# Changing a minibinder against a STAS domain protein

The target was a STAS domain-containing protein from Gammaproteobacteria. Its binding site was mostly helical, combining nonpolar side chains and serines with two arginines. All structures and binding effects described here were computed, not measured.

Target sequence: MSPSSNGLSGLGVSLIRVSDNQLAISGDMLFASATRLRSEGQKLIPGMADRISVDLSQVGRVGSVGISVLMCWLRMAQVLGKTLVFVNAPDDMLDVSRVSSLDTVIPFSS

Starting binder, 63 residues: SEEEEEEFILMTKFIEIRLLYKKMKKNGEDTSSAKKELKSLTKEAFKVNPEFSRLFSIVSKIN

Co-folded model of the target and the binder:
Amino acid sequence: MSPSSNGLSGLGVSLIRVSDNQLAISGDMLFASATRLRSEGQKLIPGMADRISVDLSQVGRVGSVGISVLMCWLRMAQVLGKTLVFVNAPDDMLDVSRVSSLDTVIPFSS
Amino acid sequence: SEEEEEEFILMTKFIEIRLLYKKMKKNGEDTSSAKKELKSLTKEAFKVNPEFSRLFSIVSKIN
């Protein structure tokens, strides 16, 4: 159980370390929550396995800032020599990524 | 870190301006101010971390 996900209380988003190799996000990835969401993931990832999946199936609305959070996590994982993949991304997130041309850089998987 | 936070801010702005640029282009509107801002963000990203700024350049060339 991850009490560090409590750092997101009242922000409309949740980040859970499901296992040593799995994170899950639920809720909206919008401006109000993004900075805290970014830092919570950056606290969790270093202590996790070398191959990490981020389950996005419960994500609701996504702003451009949500994509930026994923990029920050991805770049930190690369520095640490870890592989980070994003699974079950909702169509809205994929659409924003495509418009910004980040869909070829962010490792989305079905 | 202070560098990671600055990169986050710049990436977020970059994505926002790219979305605005694409909307303006689709609508037939003048995109020159958006293009100027994207160039400025890329230069600012270079000051923070040259490797990070290359991502901005690569993304711009893809599309």

The binder's first helix laid Phe8, Met11, Thr12 and Ile15 around target Ser68, while its third helix placed Phe52 against target Arg75 and Leu55 against target Val105. Each design was built from and compared with the template, meaning the best binder so far.

## E4R/F8W/E16A

In terms of predicted binding, E4R/F8W/E16A was a step backward. No reliable pose emerged. Binder Phe8 had nestled among target Ala34, Arg38, Val65, Ser68, Val69 and Cys72, where tryptophan may have been too bulky. Alanine also could not replace binder Glu16's hydrogen bond to target Ser64.

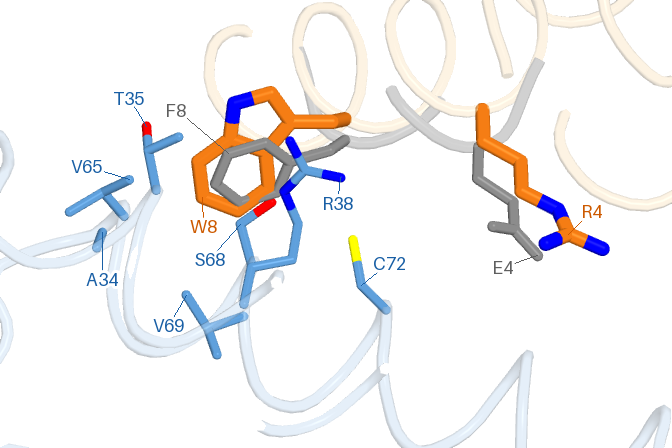
F8W and E4R near target Arg38, Val65 and Cys72, with old side chains gray, new ones orange and target residues blue. In every panel, a dashed line is a polar contact in that particular model; the discussion ignores those that don't recur across predictions.

## E5D/E16K/K22R

The binder bearing E5D/E16K/K22R was predicted to stick about as well as the template. Its Asp5 gained a salt bridge with target Arg38, Lys16 lost the hydrogen bond to target Ser64, and Arg22 still rested on target Val99. Gain and loss may have cancelled.

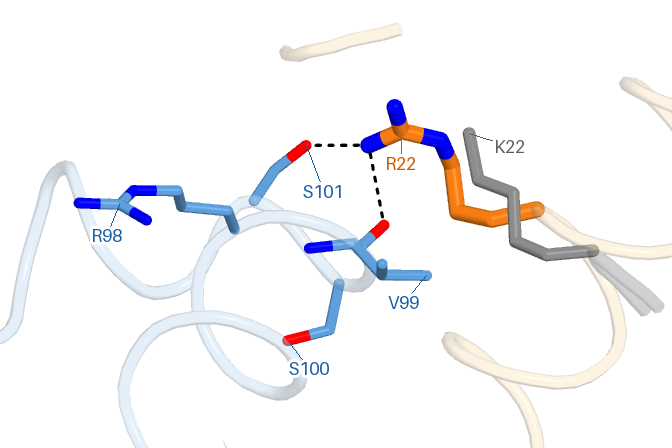
K22R beside target Val99, Ser100 and Ser101.

## F8W/R18Y/V59H

F8W/R18Y/V59H appeared to impair modelled binding severely. The pose was uncertain. Besides enlarging binder Phe8, it replaced Arg18, which had hydrogen-bonded to target Ser100 and Ser101, and put polar histidine where valine had met target Leu102. Any of these could have mattered.

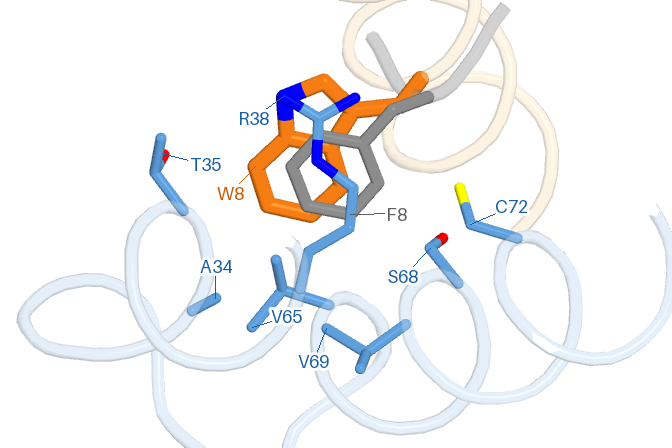
F8W among target Ala34, Arg38, Val65 and Val69.

## L19V/F52L/S60L

With L19V/F52L/S60L, the binder was expected to bind more tightly, and it became the template. Its Val19 touched target Ser100 as well as Val99, Leu52 kept the contact with target Arg75, and Leu60 made no lasting contact. The smaller nonpolar side chains at 19 and 52 may have seated better, although binder Glu16's hydrogen bond and Val59's contact with target Ser101 were lost.

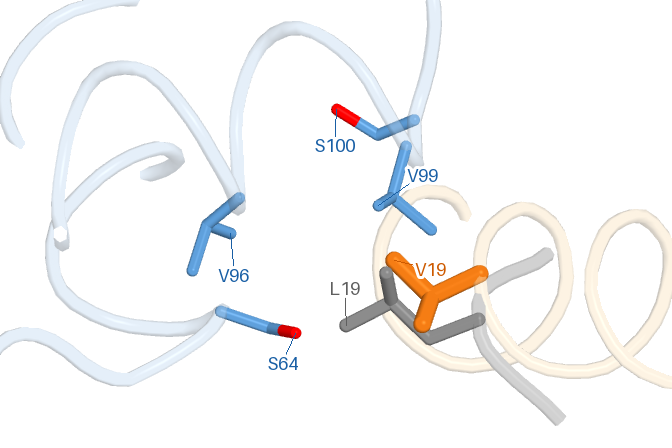
L19V beside target Val99 and Ser100.

## K22R/L52A/L55F

K22R/L52A/L55F, when placed in the template, shifted predicted binding unfavorably. Binder Arg22 added hydrogen bonds to target Val99 and Ser101, and Phe55 retained leucine's partners, target Met71 and Val105. Ala52, however, scarcely reached target Arg75, so lost packing may have outweighed the new bonds.

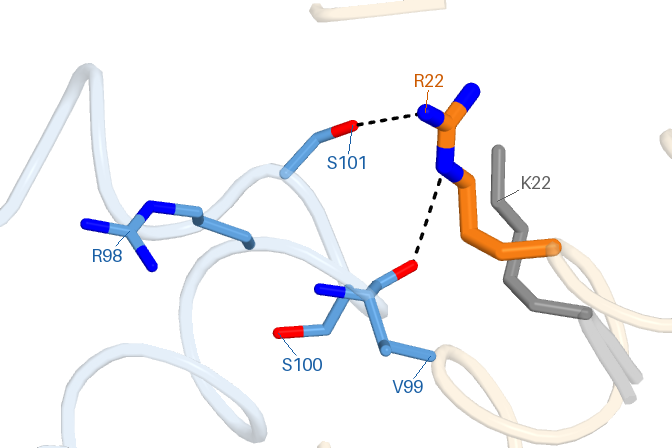
K22R near target Val99 and Ser101.

## E4H/E7W/L52Q

For predicted binding, E4H/E7W/L52Q was a large step backward. Binder Trp7 traded a salt bridge with target Arg75 for packing against that arginine and Cys72, while His4 remained marginal. Binder Gln52 still met target Arg75, but its polar amide may have suited the spot less than leucine. Binder Phe8 also lost touch with target Thr35.

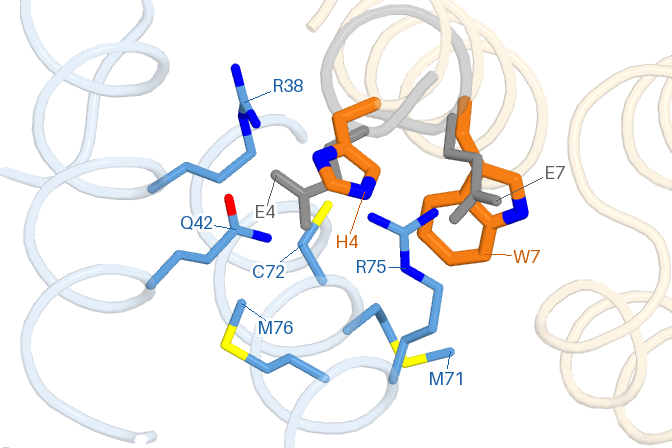
E4H and E7W near target Arg38, Cys72 and Arg75.

## E7T/E16N/V19S

The binder bearing E7T/E16N/V19S was predicted to stick less well than the template. Its Thr7 gave up the salt bridge, and Ser19 kept target Val99 but lost Ser100. Binder Asn16 restored a hydrogen bond to target Ser64, perhaps too little to repay the nonpolar surface removed at 19.

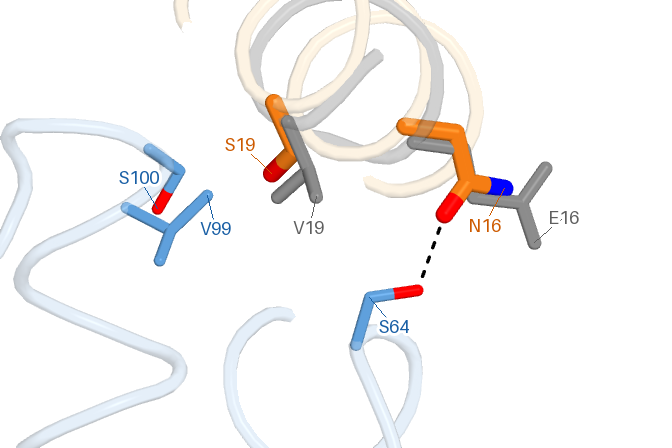
V19S and E16N near target Ser64, Val99 and Ser100.

## I15F/L55K/V59T

I15F/L55K/V59T appeared to impair computed binding greatly. No dependable pose was found. Binder Ile15 had fitted among target Ser64, Ile67, Ser68 and Leu102, possibly too snugly for a ring, while Lys55 put charge where leucine had met nonpolar partners.

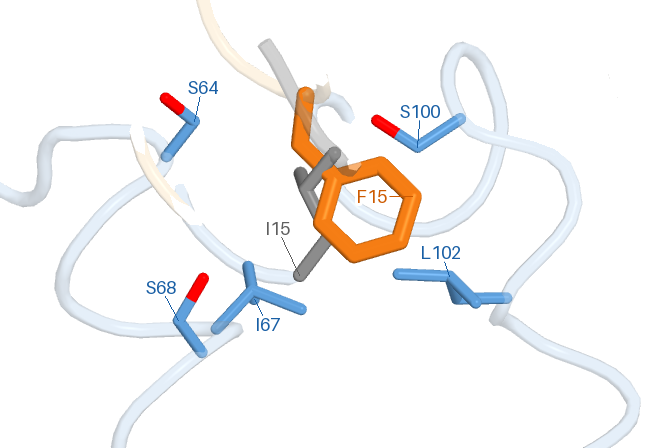
I15F among target Ser64, Ile67, Ser68 and Leu102.

## E5D/M11Q/V19L

With E5D/M11Q/V19L, the binder was expected to bind about as tightly as the template. Its Asp5 preserved the salt bridge that Glu5 now made with target Arg38, and Leu19 additionally reached target Val96. Binder Gln11 hydrogen-bonded to target Ser68 while still lying against Met71, suggesting that a polar group with a partner was tolerable here.

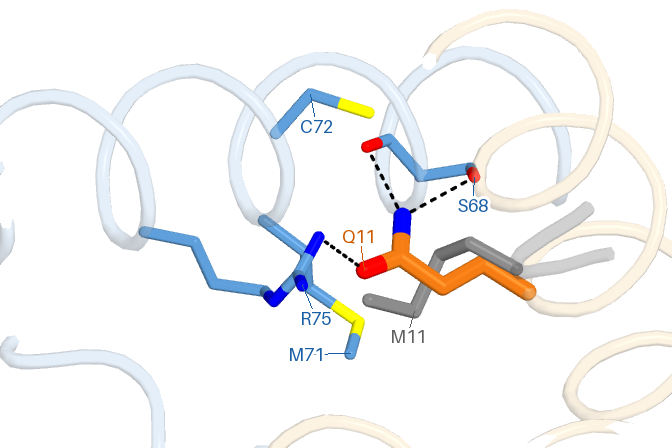
M11Q beside target Ser68 and Met71.

## E5Q/E51F/L55E

Placed in the template, E5Q/E51F/L55E shifted predicted binding sharply for the worse. Binder Gln5 reduced the salt bridge with target Arg38 to a hydrogen bond, and Phe51 found no stable partner. Binder Glu55 abandoned target Met71 and Val105 for a salt bridge with Arg75, which binder Leu52 no longer contacted. The new charge pair was probably a poor exchange for that packing.

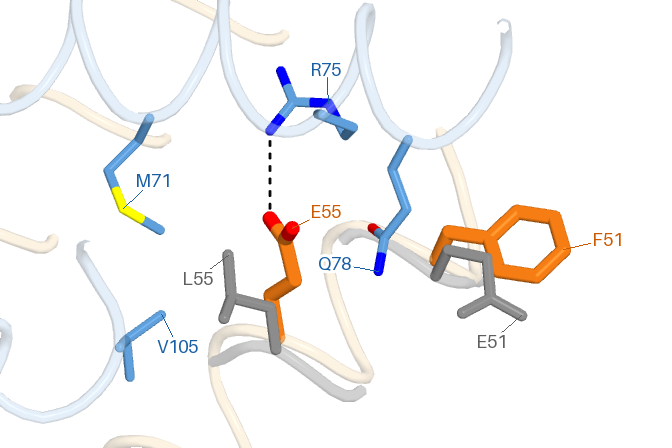
L55E and E51F near target Met71, Arg75 and Val105.

## E7R/E51R/L52F

In terms of predicted binding, E7R/E51R/L52F was a major setback. Binder Arg7 brought positive charge close to target Arg75, plausibly turning attraction into repulsion. Neither Arg51 nor Phe52 held a target contact, and binder Thr12 lost its backbone hydrogen bond with target Ser68.

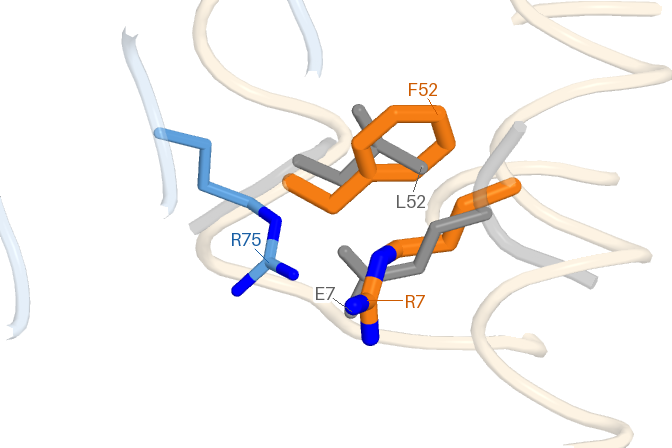
E7R and L52F near target Arg75.

## V19L/K23R/L55K

The binder bearing V19L/K23R/L55K was predicted to stick far less well than the template. Its Leu19 kept valine's contacts, and Arg23 stayed off the target. Lys55 was the likeliest cause: it left target Met71 and Val105 to hydrogen-bond with Gln78, and binder Leu52 again lost target Arg75.

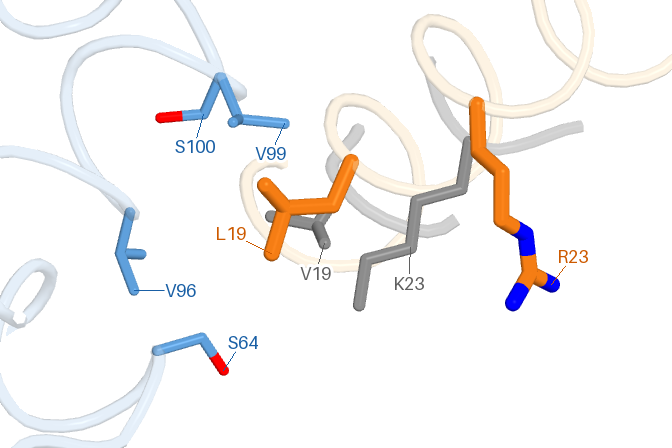
V19L and K23R near target Val99 and Ser100.

## K23R

K23R appeared to leave modelled binding essentially unchanged. Neither side chain engaged the target consistently, and the charge was conserved. This strengthened the suspicion of Lys55 in the previous design.

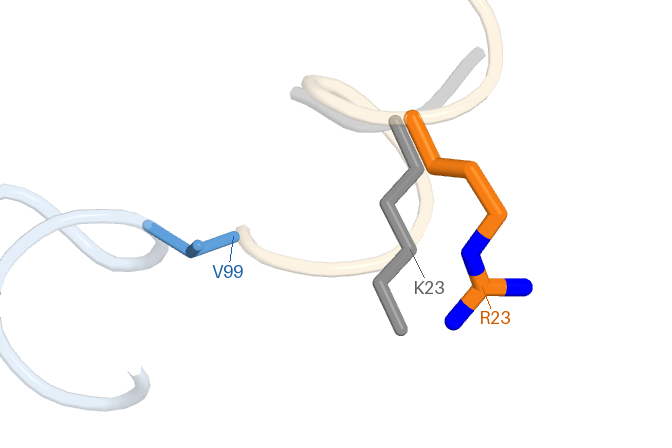
K23R shown with target Val99.

## E7V

With E7V, the binder was expected to bind about as tightly as before. Valine only grazed target Arg75, so glutamate's salt bridge apparently added little overall. Exposed charge pairs often do, because water competes for both partners.

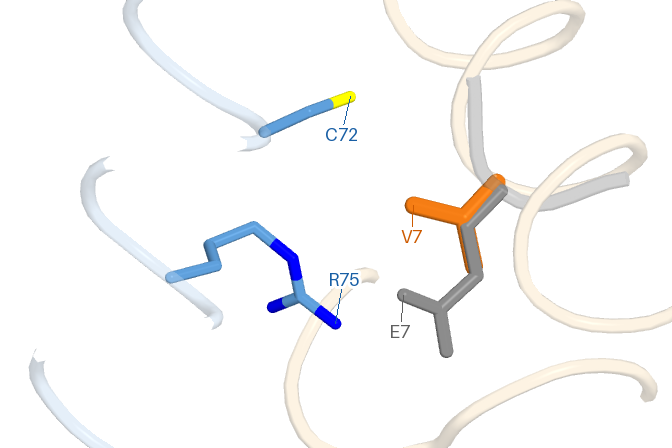
E7V near target Cys72 and Arg75.

## I15H/L52Q/N63L

In the template, I15H/L52Q/N63L shifted predicted binding very unfavorably. The complex could not be modelled with confidence. Binder Asn63 had lacked a regular partner, so the likelier problem was polarity at 15 and 52, particularly a histidine ring where isoleucine had met target Ile67 and Leu102.

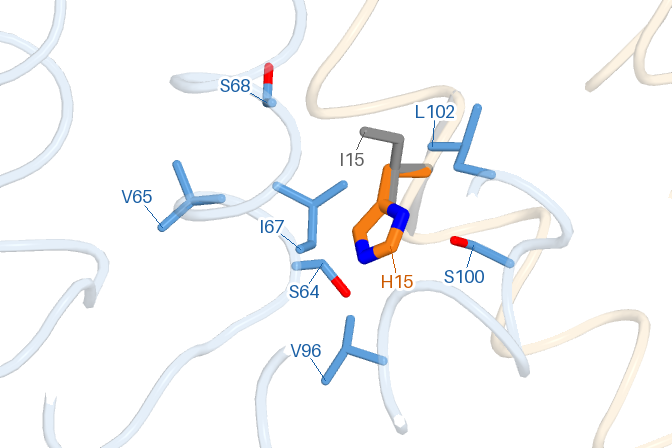
I15H, laid onto the earlier design's pose, among target Ser64, Ile67, Ser68 and Leu102.

## E7R/T12N/K23G

For predicted binding, E7R/T12N/K23G was a long step backward. Binder Arg7 and Gly23 had no persistent target contact. Binder Asn12 kept a hydrogen bond to target Ser68 but lost the backbone one, and both it and Phe8 lost target Val65. Threonine's methyl group may have mattered, though glycine could also have weakened the helix.

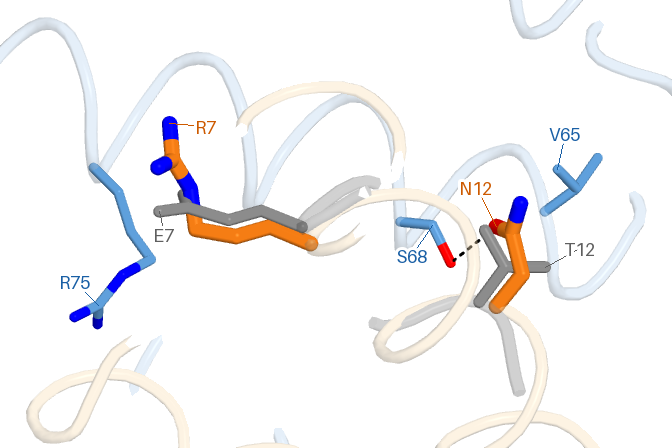
T12N and E7R near target Val65, Ser68 and Arg75.

## E5D

The binder bearing E5D alone was predicted to stick better, and it became the template. Both acids formed a salt bridge with target Arg38, so the contacts did not explain the gain. Shorter aspartate may have sacrificed less flexibility, a benefit perhaps masked earlier by accompanying changes.

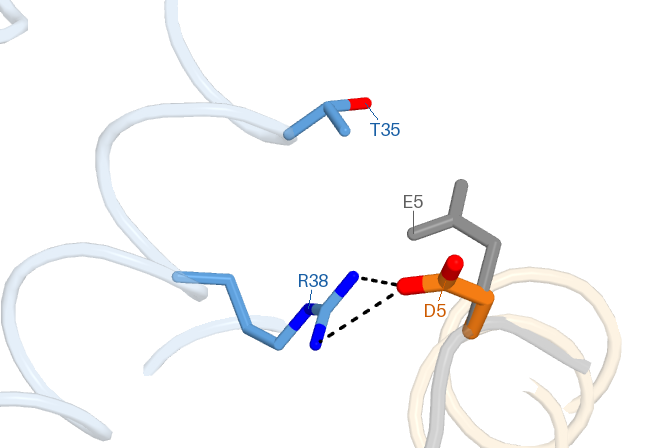
E5D beside target Thr35 and Arg38.

## V19N/L52E/I62N

V19N/L52E/I62N appeared to impair computed binding markedly. Binder Asn19 gained hydrogen bonds to target Ser64 and Ser100, Glu52 lay against target Arg75 without a salt bridge, and Asn62 lost isoleucine's contact with target Ser101. Stripping water from these polar groups may have cost more than the bonds returned.

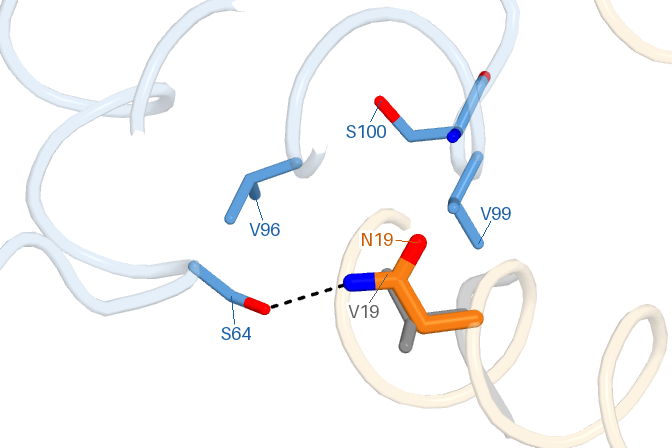
V19N near target Ser64, Val99 and Ser100.

## E7V/I17L/K22A

With E7V/I17L/K22A, the binder was expected to bind more tightly, and these changes were kept. Its Val7 gave up the salt bridge, Ala22 merely brushed target Val99 where lysine had packed, and Leu17 stayed off the interface. Elsewhere, binder Asn49 gained a hydrogen bond to target Arg75, and Val59 replaced Ile62 against target Ser101. The helices may have settled differently, but no single change could be credited.

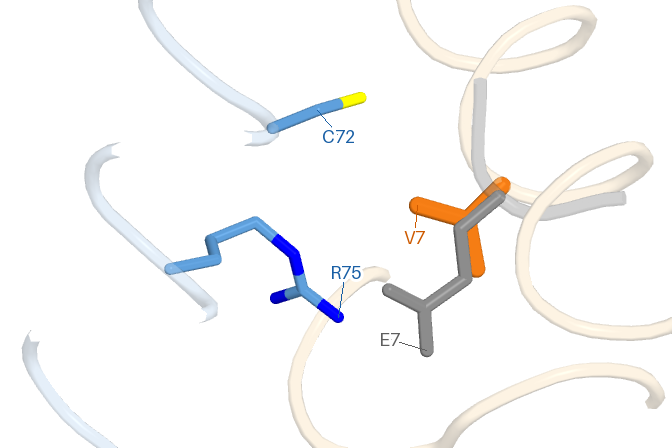
E7V beside target Cys72 and Arg75.

## The final binder

That last design was the best overall, carrying E5D/E7V/I17L/L19V/K22A/F52L/S60L. It was predicted to bind far better than the starting binder, with a confidently modelled interface.

Final sequence: SEEEDEVFILMTKFIELRVLYAKMKKNGEDTSSAKKELKSLTKEAFKVNPELSRLFSIVLKIN

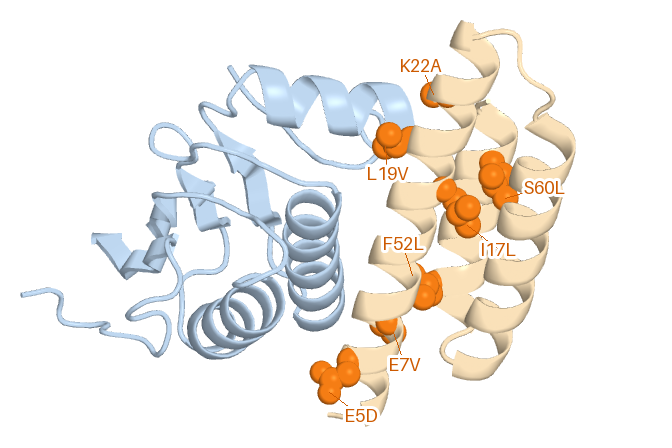
The final complex, with the target pale blue, the binder pale orange and side chains that differ from the start as orange spheres.

## What this target wants from a binder

The predictions favored a core of binder Phe8, Thr12 and Ile15 around target Ser68: a modest aromatic ring, a small side chain that both packs and hydrogen-bonds, and a branched aliphatic one. Beside them, binder position 11 accepted methionine or, apparently, glutamine. Valine or leucine suited binder position 19 against target Val99, and leucine suited both 52, against target Arg75, and 55, against target Met71 and Val105.

Among polar contacts, the predictions favored binder Asp5 opposite target Arg38, the only gain traced to a single change. Binder Arg18 remained hydrogen-bonded to target Ser100 and Ser101, whereas the salt bridge from binder position 7 was dispensable.

The binder features to avoid were tryptophan at 8, rings at 15, arginine at 7, polar side chains at 19 and 52, and charge at 55, although all were tested only alongside other changes. Across these predictions, extra hydrogen bonds and salt bridges generally did not make up for lost nonpolar packing.